A binder to this site on an archaeal protein adenylyltransferase faces a mixed chemical problem: exposed hydrophobic side chains, which favor burial, lie beside charged ones, which are costly to bury without a partner. The binder here is a nanobody, numbered sequentially along its chain. All structures and changes in binding are computed, and none has been checked by measurement.

Target sequence: MKIIKEKYQPEKILIFGSRARGDHLLESDMDIIIVSSKFQGIDWIKRIREVSDLWEGLVLLEPLCYTPQEFEEKRKQIGIVNQAVKEGVEV

Starting nanobody: QVQLVESGGGLVQPGGRLRLSCAASGFIGLIRFMQWYRQSPGTERELVAAILIRRGITDYGDSVKGRFTISRDNAKTTVYLEMNSLKPEDTATYYCSAWANKKDYWGRGTQVTVSS

This is the structural model for those sequences.
Amino acid sequence: MKIIKEKYQPEKILIFGSRARGDHLLESDMDIIIVSSKFQGIDWIKRIREVSDLWEGLVLLEPLCYTPQEFEEKRKQIGIVNQAVKEGVEV
Amino acid sequence: QVQLVESGGGLVQPGGRLRLSCAASGFIGLIRFMQWYRQSPGTERELVAAILIRRGITDYGDSVKGRFTISRDNAKTTVYLEMNSLKPEDTATYYCSAWANKKDYWGRGTQVTVSS
Repeated sequence: MKIIKEKYQPEKILIFGSRARGDHLLESDMDIIIVSSKFQGIDWIKRIREVSDLWEGLVLLEPLCYTPQEFEEKRKQIGIVNQAVKEGVEV
Repeated sequence: QVQLVESGGGLVQPGGRLRLSCAASGFIGLIRFMQWYRQSPGTERELVAAILIRRGITDYGDSVKGRFTISRDNAKTTVYLEMNSLKPEDTATYYCSAWANKKDYWGRGTQVTVSS
């Protein structure tokens, strides 16, 4: 997590899904949204690959990586980002 | 530990349709996302489409948006590329890839040729 914060200096990090609700299995993936202006100009799959490469935790990470503009657009739509804002835990 | 086998390539006329398949085997539970790339002789590989396996979220290269659709089966072991309104410029070897456990796995590729 520290290395990810140093590289992307994110404006927002949300943990969501079963880990945010507290009903996760011990080995469940960590669902996370990372919001950073540093993602501008980078393909969203490349963002996921790069963030995942920096992750060294024991639990597998499932990151969704957005610019602030993308995040604001997505949170207004019915879908995963909207739900993550309602139930997520900011880090 | 992940093996990928593409199929469905062939020769088709401009404006035609093809459906590519990529079957994954081995330790497939570790796959985060799968992608289709393509490459013509003398060029670099180009991202065509990608799908996050668990969530089903997709993205596409600009040259294929609105014409190609990536999807996956219910078991999440096979991804598909539905290619519509094919153009001669789409002629390439199409490769499937999977990213699993921080490693890239590649198929052997399947040839798509769009010609009169």

Each variant is built on, and compared with, the best design so far, called the reference. Mutations are always in the binder, and target residues are marked as such.

## Variant 1: Q35D, R54Y, D59L

Q35 in CDR1 hydrogen-bonds to target R49. In CDR2, R54 forms salt bridges with target D31 and E62, and D59 rests on target W44. The triple mutation gives a large predicted loss of affinity. No reliable pose emerges, so the cause cannot be traced, although removing a cation from an acidic patch may contribute.

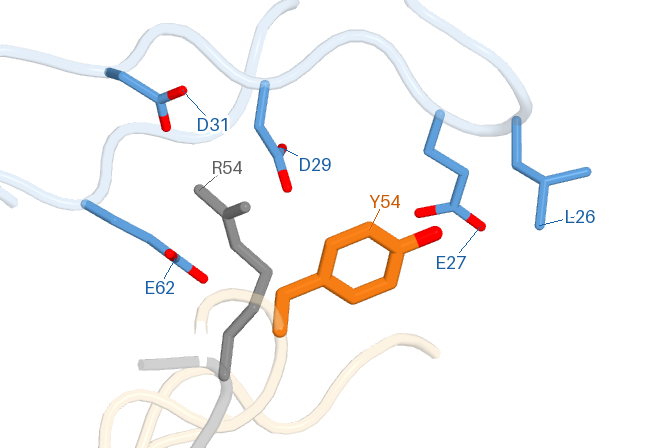
R54Y near target D29, D31 and E62, with the old side chain gray, the new one orange and target residues blue. Throughout, dashed lines are the polar contacts of just the one model drawn; the discussion ignores those that don't recur across predictions.

## Variant 2: R32E, L52R, R54S

R32 in CDR1 pairs with target D29 and hydrogen-bonds to the target L61 backbone. L52 in CDR2 covers target W44 and I48, and R54 bridges target D31 and E62. The variant is predicted to lose affinity. Its placement is uncertain; plausibly, an acid among acids and a charge against hydrophobic residues are both unfavorable.

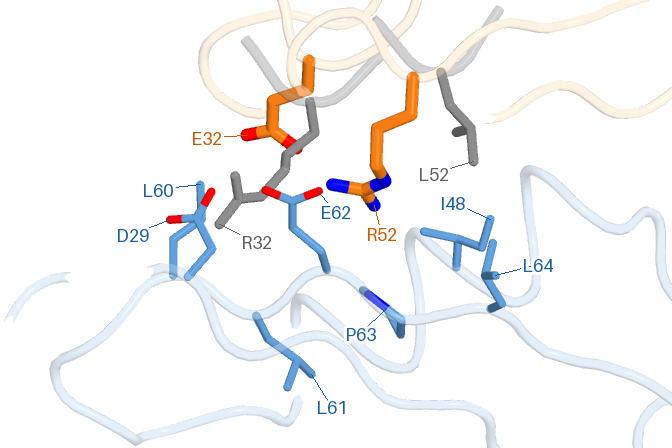
L52R and R32E with target D29, I48, L60 and E62.

## Variant 3: R55Y

R55 in CDR2 forms a salt bridge with target D31 and lies against target I80. In the R55Y variant, modelled recognition of the target is better, and it becomes the reference. The tyrosine packs against target F16, D31, E62, L64 and I80, and hydrogen-bonds to target D31 and the target E62 backbone. Broader packing with polar anchoring apparently outweighs the loss of this salt bridge and of the one between R54 and target E62.

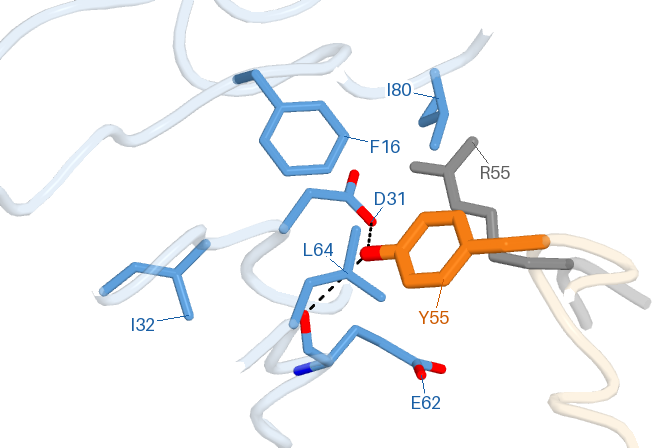
R55Y with target F16, D31, E62, L64 and I80.

## Variant 4: L52V, I57L, T58P

Within CDR2, L52 contacts target W44 and I48, I57 contacts target W44 and L64, and T58 grazes target W44. Together the mutations yield a predicted affinity gain, and all are carried forward. V52 keeps only target W44, L57 adds target I80, and P58 stays peripheral, while R54 acquires a salt bridge to target D29. The loop may seat better, with proline stiffening it, but no single mutation can be credited.

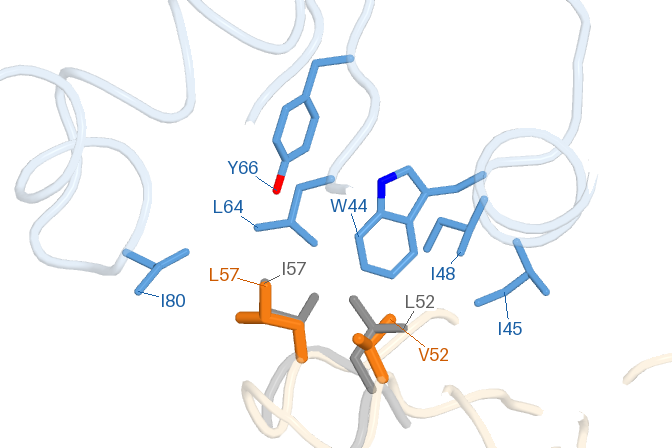
I57L and L52V with target W44, I48, L64 and I80.

## Variant 5: F33W, Y55F, P58T

F33 in CDR1 lies across target I45, I48 and R49, Y55 hydrogen-bonds to target D31 and the target E62 backbone, and P58 skims target W44. This variant loses much of its predicted affinity. W33 and T58 keep their predecessors' partners, but F55 makes neither hydrogen bond and packs only on target F16 and I80. The missing hydroxyl is a likely, though not isolated, cause.

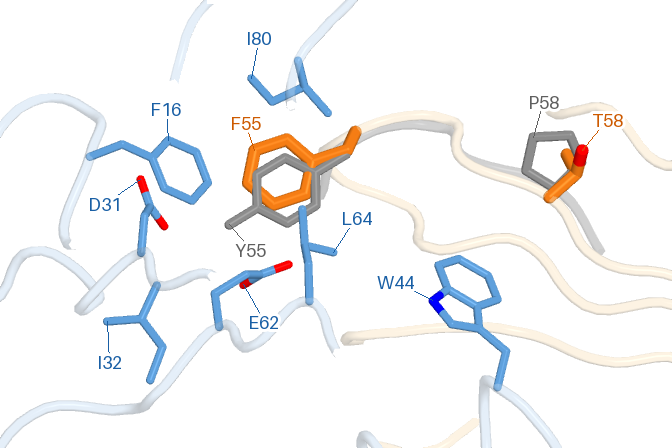
Y55F and P58T with target F16, D31, W44, E62 and I80.

## Variant 6: L30S, Q35E, N101R

L30 in CDR1 brushes target L60, Q35 now only brushes target I45 and R49, and N101 in CDR3 has no stable partner. Predicted recognition is intact, and the reference stands. E35 gains a salt bridge to target R49, while S30 and R101 make no lasting contact. The new ion pair may merely repay the cost of desolvating it.

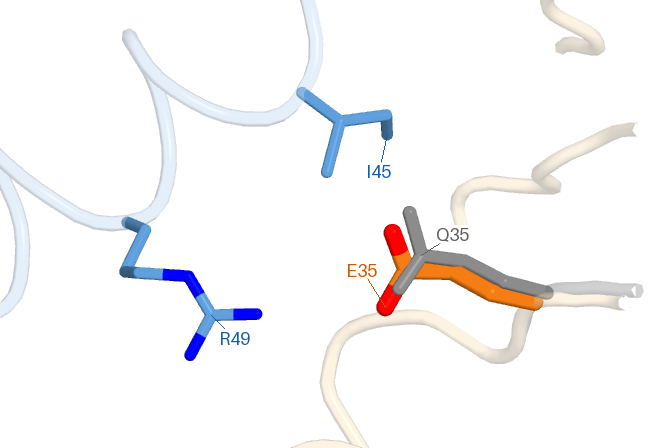
Q35E with target I45 and R49.

## Variant 7: R32V

R32 packs on target L60 and E62, pairs with the latter, and hydrogen-bonds to the target L61 backbone. R32V brings a predicted loss of affinity. Valine only grazes target I48 and S52, and L30 now packs on target L60. In this background, the arginine's polar contacts seem to go uncompensated.

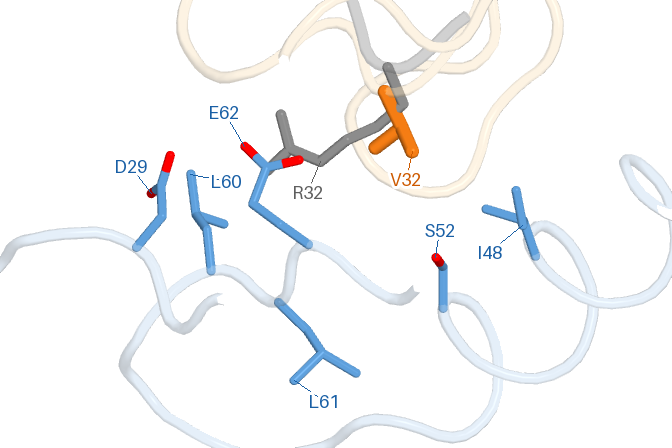
R32V with target I48, S52, L60, L61 and E62.

## Variant 8: R32Q, Q35E, W99E

R32 engages target L60, L61 and E62, Q35 lightly touches target I45 and R49, and W99 in CDR3 covers target R49 and S52. The variant is predicted to lose affinity sharply. Q32 retains only packing on target E62. Both glutamates pair with target R49, but E99 also approaches target D53, a like charge. Ion pairs here may be a poor substitute for aromatic packing.

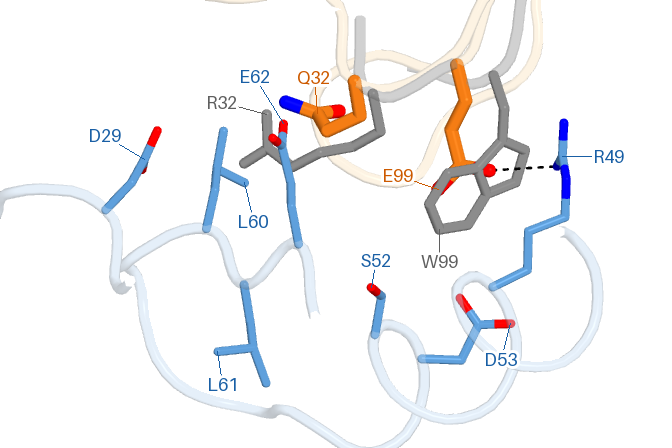
R32Q and W99E with target R49, S52, D53 and E62.

## Variant 9: F33I, V52I, Y55R

F33 spans target I45, I48 and R49, V52 meets target W44, and Y55 sits among target F16, D31, L64 and I80. Modelled recognition is poorer. I52 adds target I48, but I33 keeps only target I45, and R55 trades the tyrosine's hydrogen bonds and its contact with target L64 for a salt bridge to target D31. Losing either ring could explain the decline.

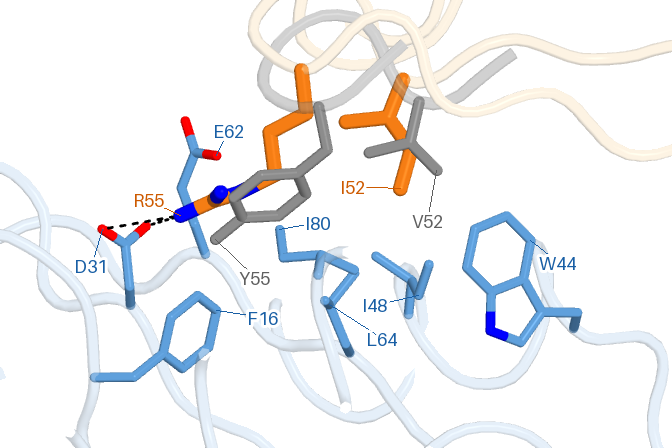
Y55R and V52I with target F16, D31, W44, I48 and I80.

## Variant 10: N101R

N101 makes no persistent contact with the target. The mutation leaves predicted affinity at parity and is not retained. R101 also finds no partner, suggesting that this position lies outside the interface.

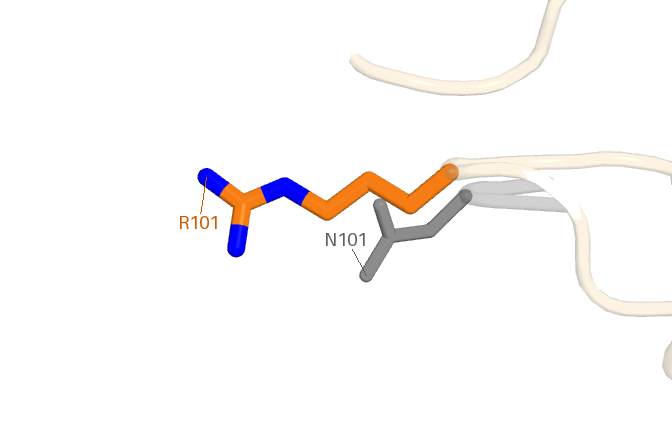
N101R, with no target residue close enough to be drawn.

## Variant 11: F33H, V52P, K102W

F33 and V52 together cover target W44, I45, I48 and R49, while K102 in CDR3 skims target S52, D53 and W55. The variant suffers a large drop in computed affinity. No dependable pose is available, though a more polar ring at 33 and a proline at 52 could each disturb the hydrophobic contact.

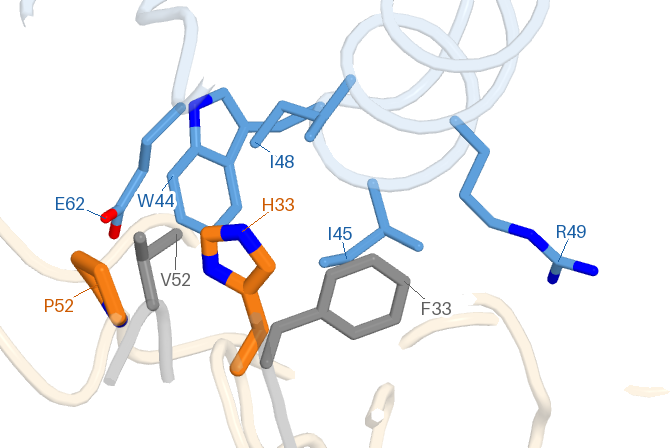
F33H and V52P with target W44, I45, I48 and R49.

## Variant 12: R54N, Y55K, D104Q

R54 pairs with target D29 and D31, Y55 hydrogen-bonds to target D31 and the target E62 backbone, and D104 in CDR3 pairs with target R49. Predicted recognition is poorer. The binder adopts a different pose, with N54 unengaged, K55 near the like charge of target R21, and Q104 against target I45. The original polar contacts probably help to fix its orientation.

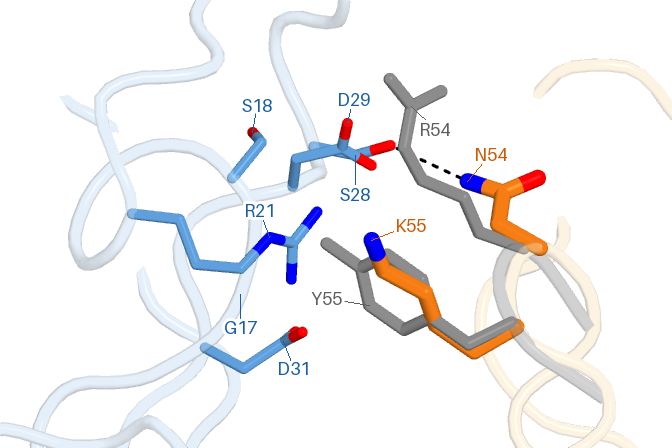
Y55K and R54N with target R21, D29 and D31, the old binder superposed on the new pose.

## Variant 13: R54Y

R54 bridges target D29 and D31 and packs on target E62. Alone, R54Y causes a predicted affinity loss. The tyrosine contacts all three acids and hydrogen-bonds to target D31, but cannot offset their charge. Unlike position 55, this position appears to need arginine's charge more than a ring.

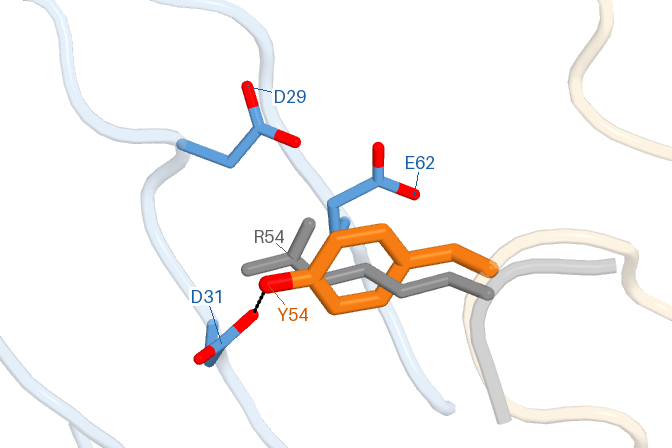
R54Y with target D29, D31 and E62.

## Variant 14: V52L, Y55R, L57I

V52 contacts target W44, Y55 contacts target F16, D31, E62, L64 and I80, and L57 contacts target W44, L64 and I80. With these three starting residues restored, the binder is predicted to lose affinity. L52 regains target I48 and R55 its salt bridge to target D31, but neither R55 nor I57 packs on target L64. P58 evidently cannot sustain the earlier gains by itself.

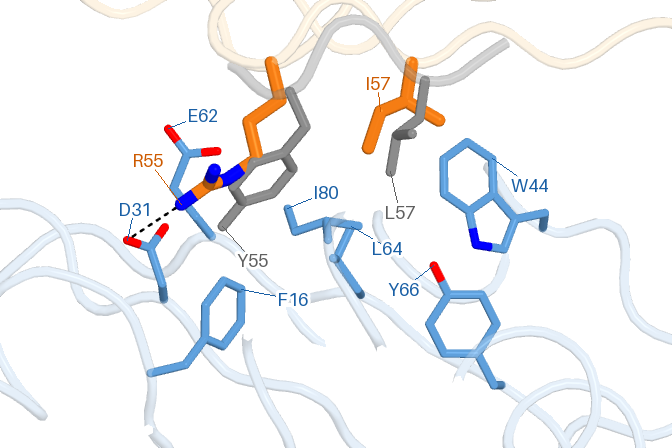
Y55R and L57I with target D31, W44, L64 and I80.

## Variant 15: L30S, R32V, N101R

L30 grazes target L60, R32 engages target L60, L61 and E62, and N101 is unengaged. Modelled recognition is better, and this variant becomes the reference. S30 and V32 touch the target only lightly and R101 has no steady contact, while R54 adds packing on target D29. The contacts do not readily explain the gain. Since R32V alone is unfavorable and the other two appear neutral, the effect seems cooperative; perhaps shrinking both CDR1 residues lets the loop settle.

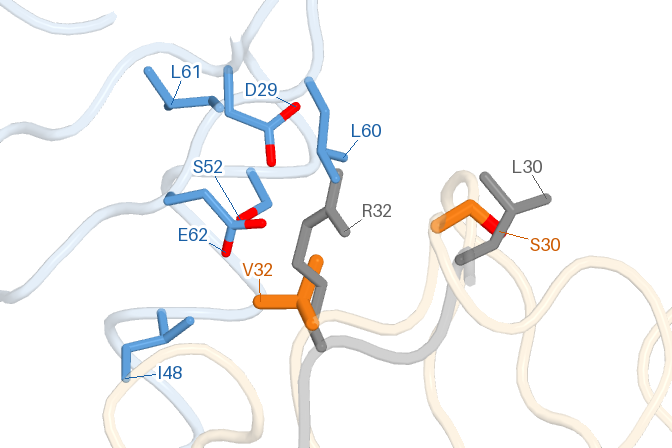
R32V and L30S with target D29, I48, L60 and E62.

## Variant 16: Y55W, L57P, D59T

Y55 combines packing with hydrogen bonds to target D31 and the target E62 backbone. L57 covers target W44 and L64, and D59 rests on target W44. The result is a steep predicted loss of affinity. The new tryptophan packs only on target L64 and I80, without those hydrogen bonds, and P57 and T59 scarcely reach target W44. CDR2 probably loses polar anchoring and hydrophobic cover together.

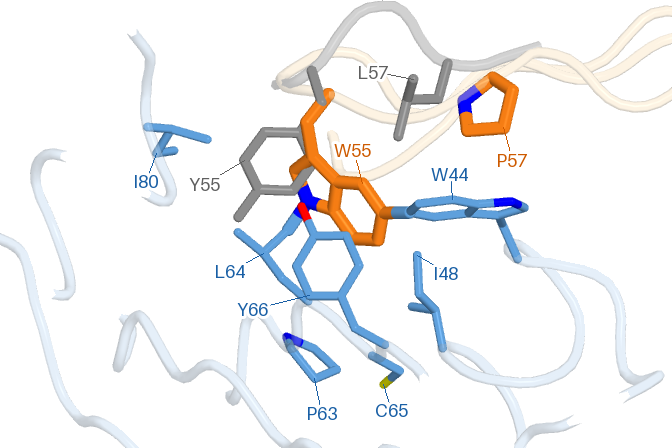
Y55W and L57P with target W44, L64 and I80, the old binder superposed on the new pose.

## Variant 17: S30N, R54K, L57Y

S30 brushes target L60, R54 pairs with target D29 and D31, and L57 lies on target W44 and L64. The variant is predicted to lose considerable affinity. N30 hydrogen-bonds to target D29, and Y57 to target Y66 and K74. However, K54 pairs only with target D31, and Y55 loses its hold on target E62 and L64. The new peripheral bonds seem to come at the expense of central contacts.

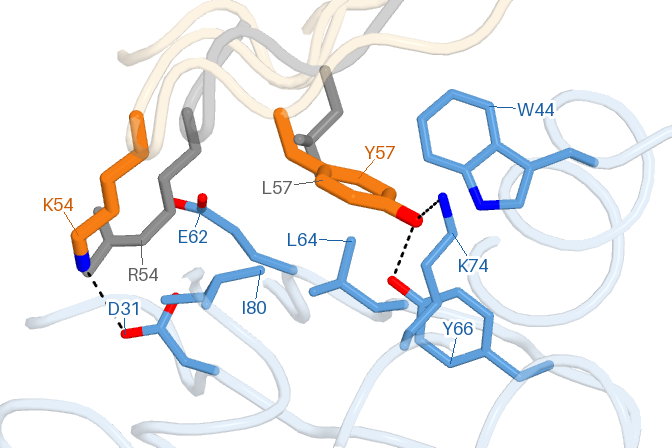
L57Y and R54K with target D31, W44, Y66 and K74.

## Variant 18: V32F, V52L, P58T

V32 skims target I48, S52 and L60 through E62, V52 packs on target W44, and P58 grazes that same residue. Predicted recognition is much poorer. F32 and L52 both pack on target I48, and T58 remains marginal. R54 gains a salt bridge to target E62 but loses packing, and Y55 loses its backbone hydrogen bond. The added bulk may displace CDR2, although removal of the proline could also matter.

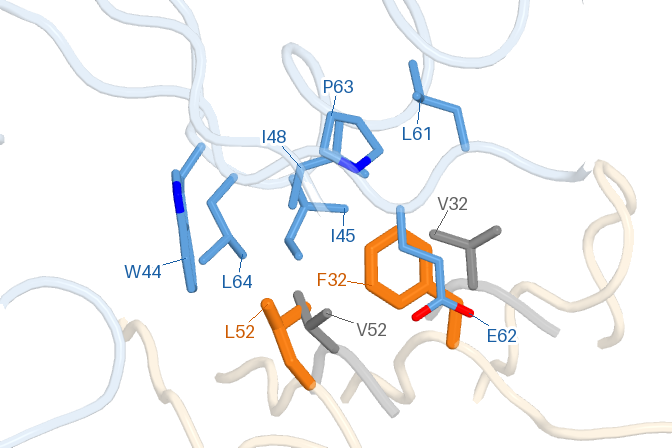
V32F and V52L with target W44, I48, E62 and P63.

## Variant 19: S30T

S30 makes only glancing contact with target L60. S30T leads to a predicted affinity loss. Threonine packs on target L60, as L30 does in variant 7, suggesting that closer contact here is unhelpful when position 32 is valine.

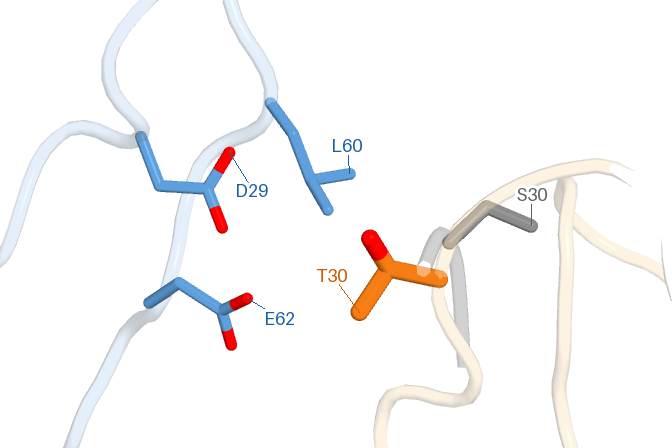
S30T with target D29, L60 and E62.

## The resulting design

Variant 15 is the best overall, carrying L30S, R32V, L52V, R55Y, I57L, T58P and N101R. Its predicted binding is far better than that of the starting nanobody, and its interface is modelled with moderate confidence.

Final nanobody: QVQLVESGGGLVQPGGRLRLSCAASGFIGSIVFMQWYRQSPGTERELVAAIVIRYGLPDYGDSVKGRFTISRDNAKTTVYLEMNSLKPEDTATYYCSAWARKKDYWGRGTQVTVSS

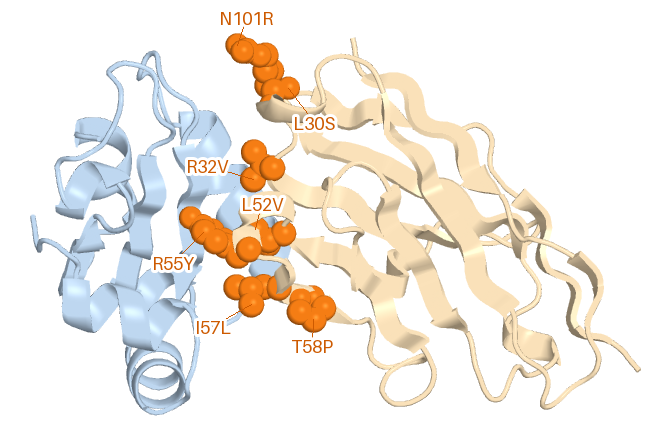
The final complex, with the target pale blue, the binder pale orange and side chains that differ from the start as orange spheres.

The predictions favor arginine at binder position 54, pairing with target D29 and D31, and tyrosine at 55, which packs against target F16, L64 and I80 while hydrogen-bonding to target D31 and the target E62 backbone. These two preferences each rest on a single mutation.

Evidence from combined mutations favors modest aliphatic residues, V52 and L57, over target W44, followed by P58. It also supports keeping F33 against target I45, I48 and R49, with W99 and D104 engaging target R49. Small residues at 30 and 32 are favored as a pair, whereas position 101 appears tolerant.

The predictions disfavor removing the charge at 54 or the hydroxyl at 55, replacing aromatic packing with ion pairs, and adding bulk at 30, 32 or 57 in the final design. An extra contact seems to be of little value if it unsettles R54 and Y55.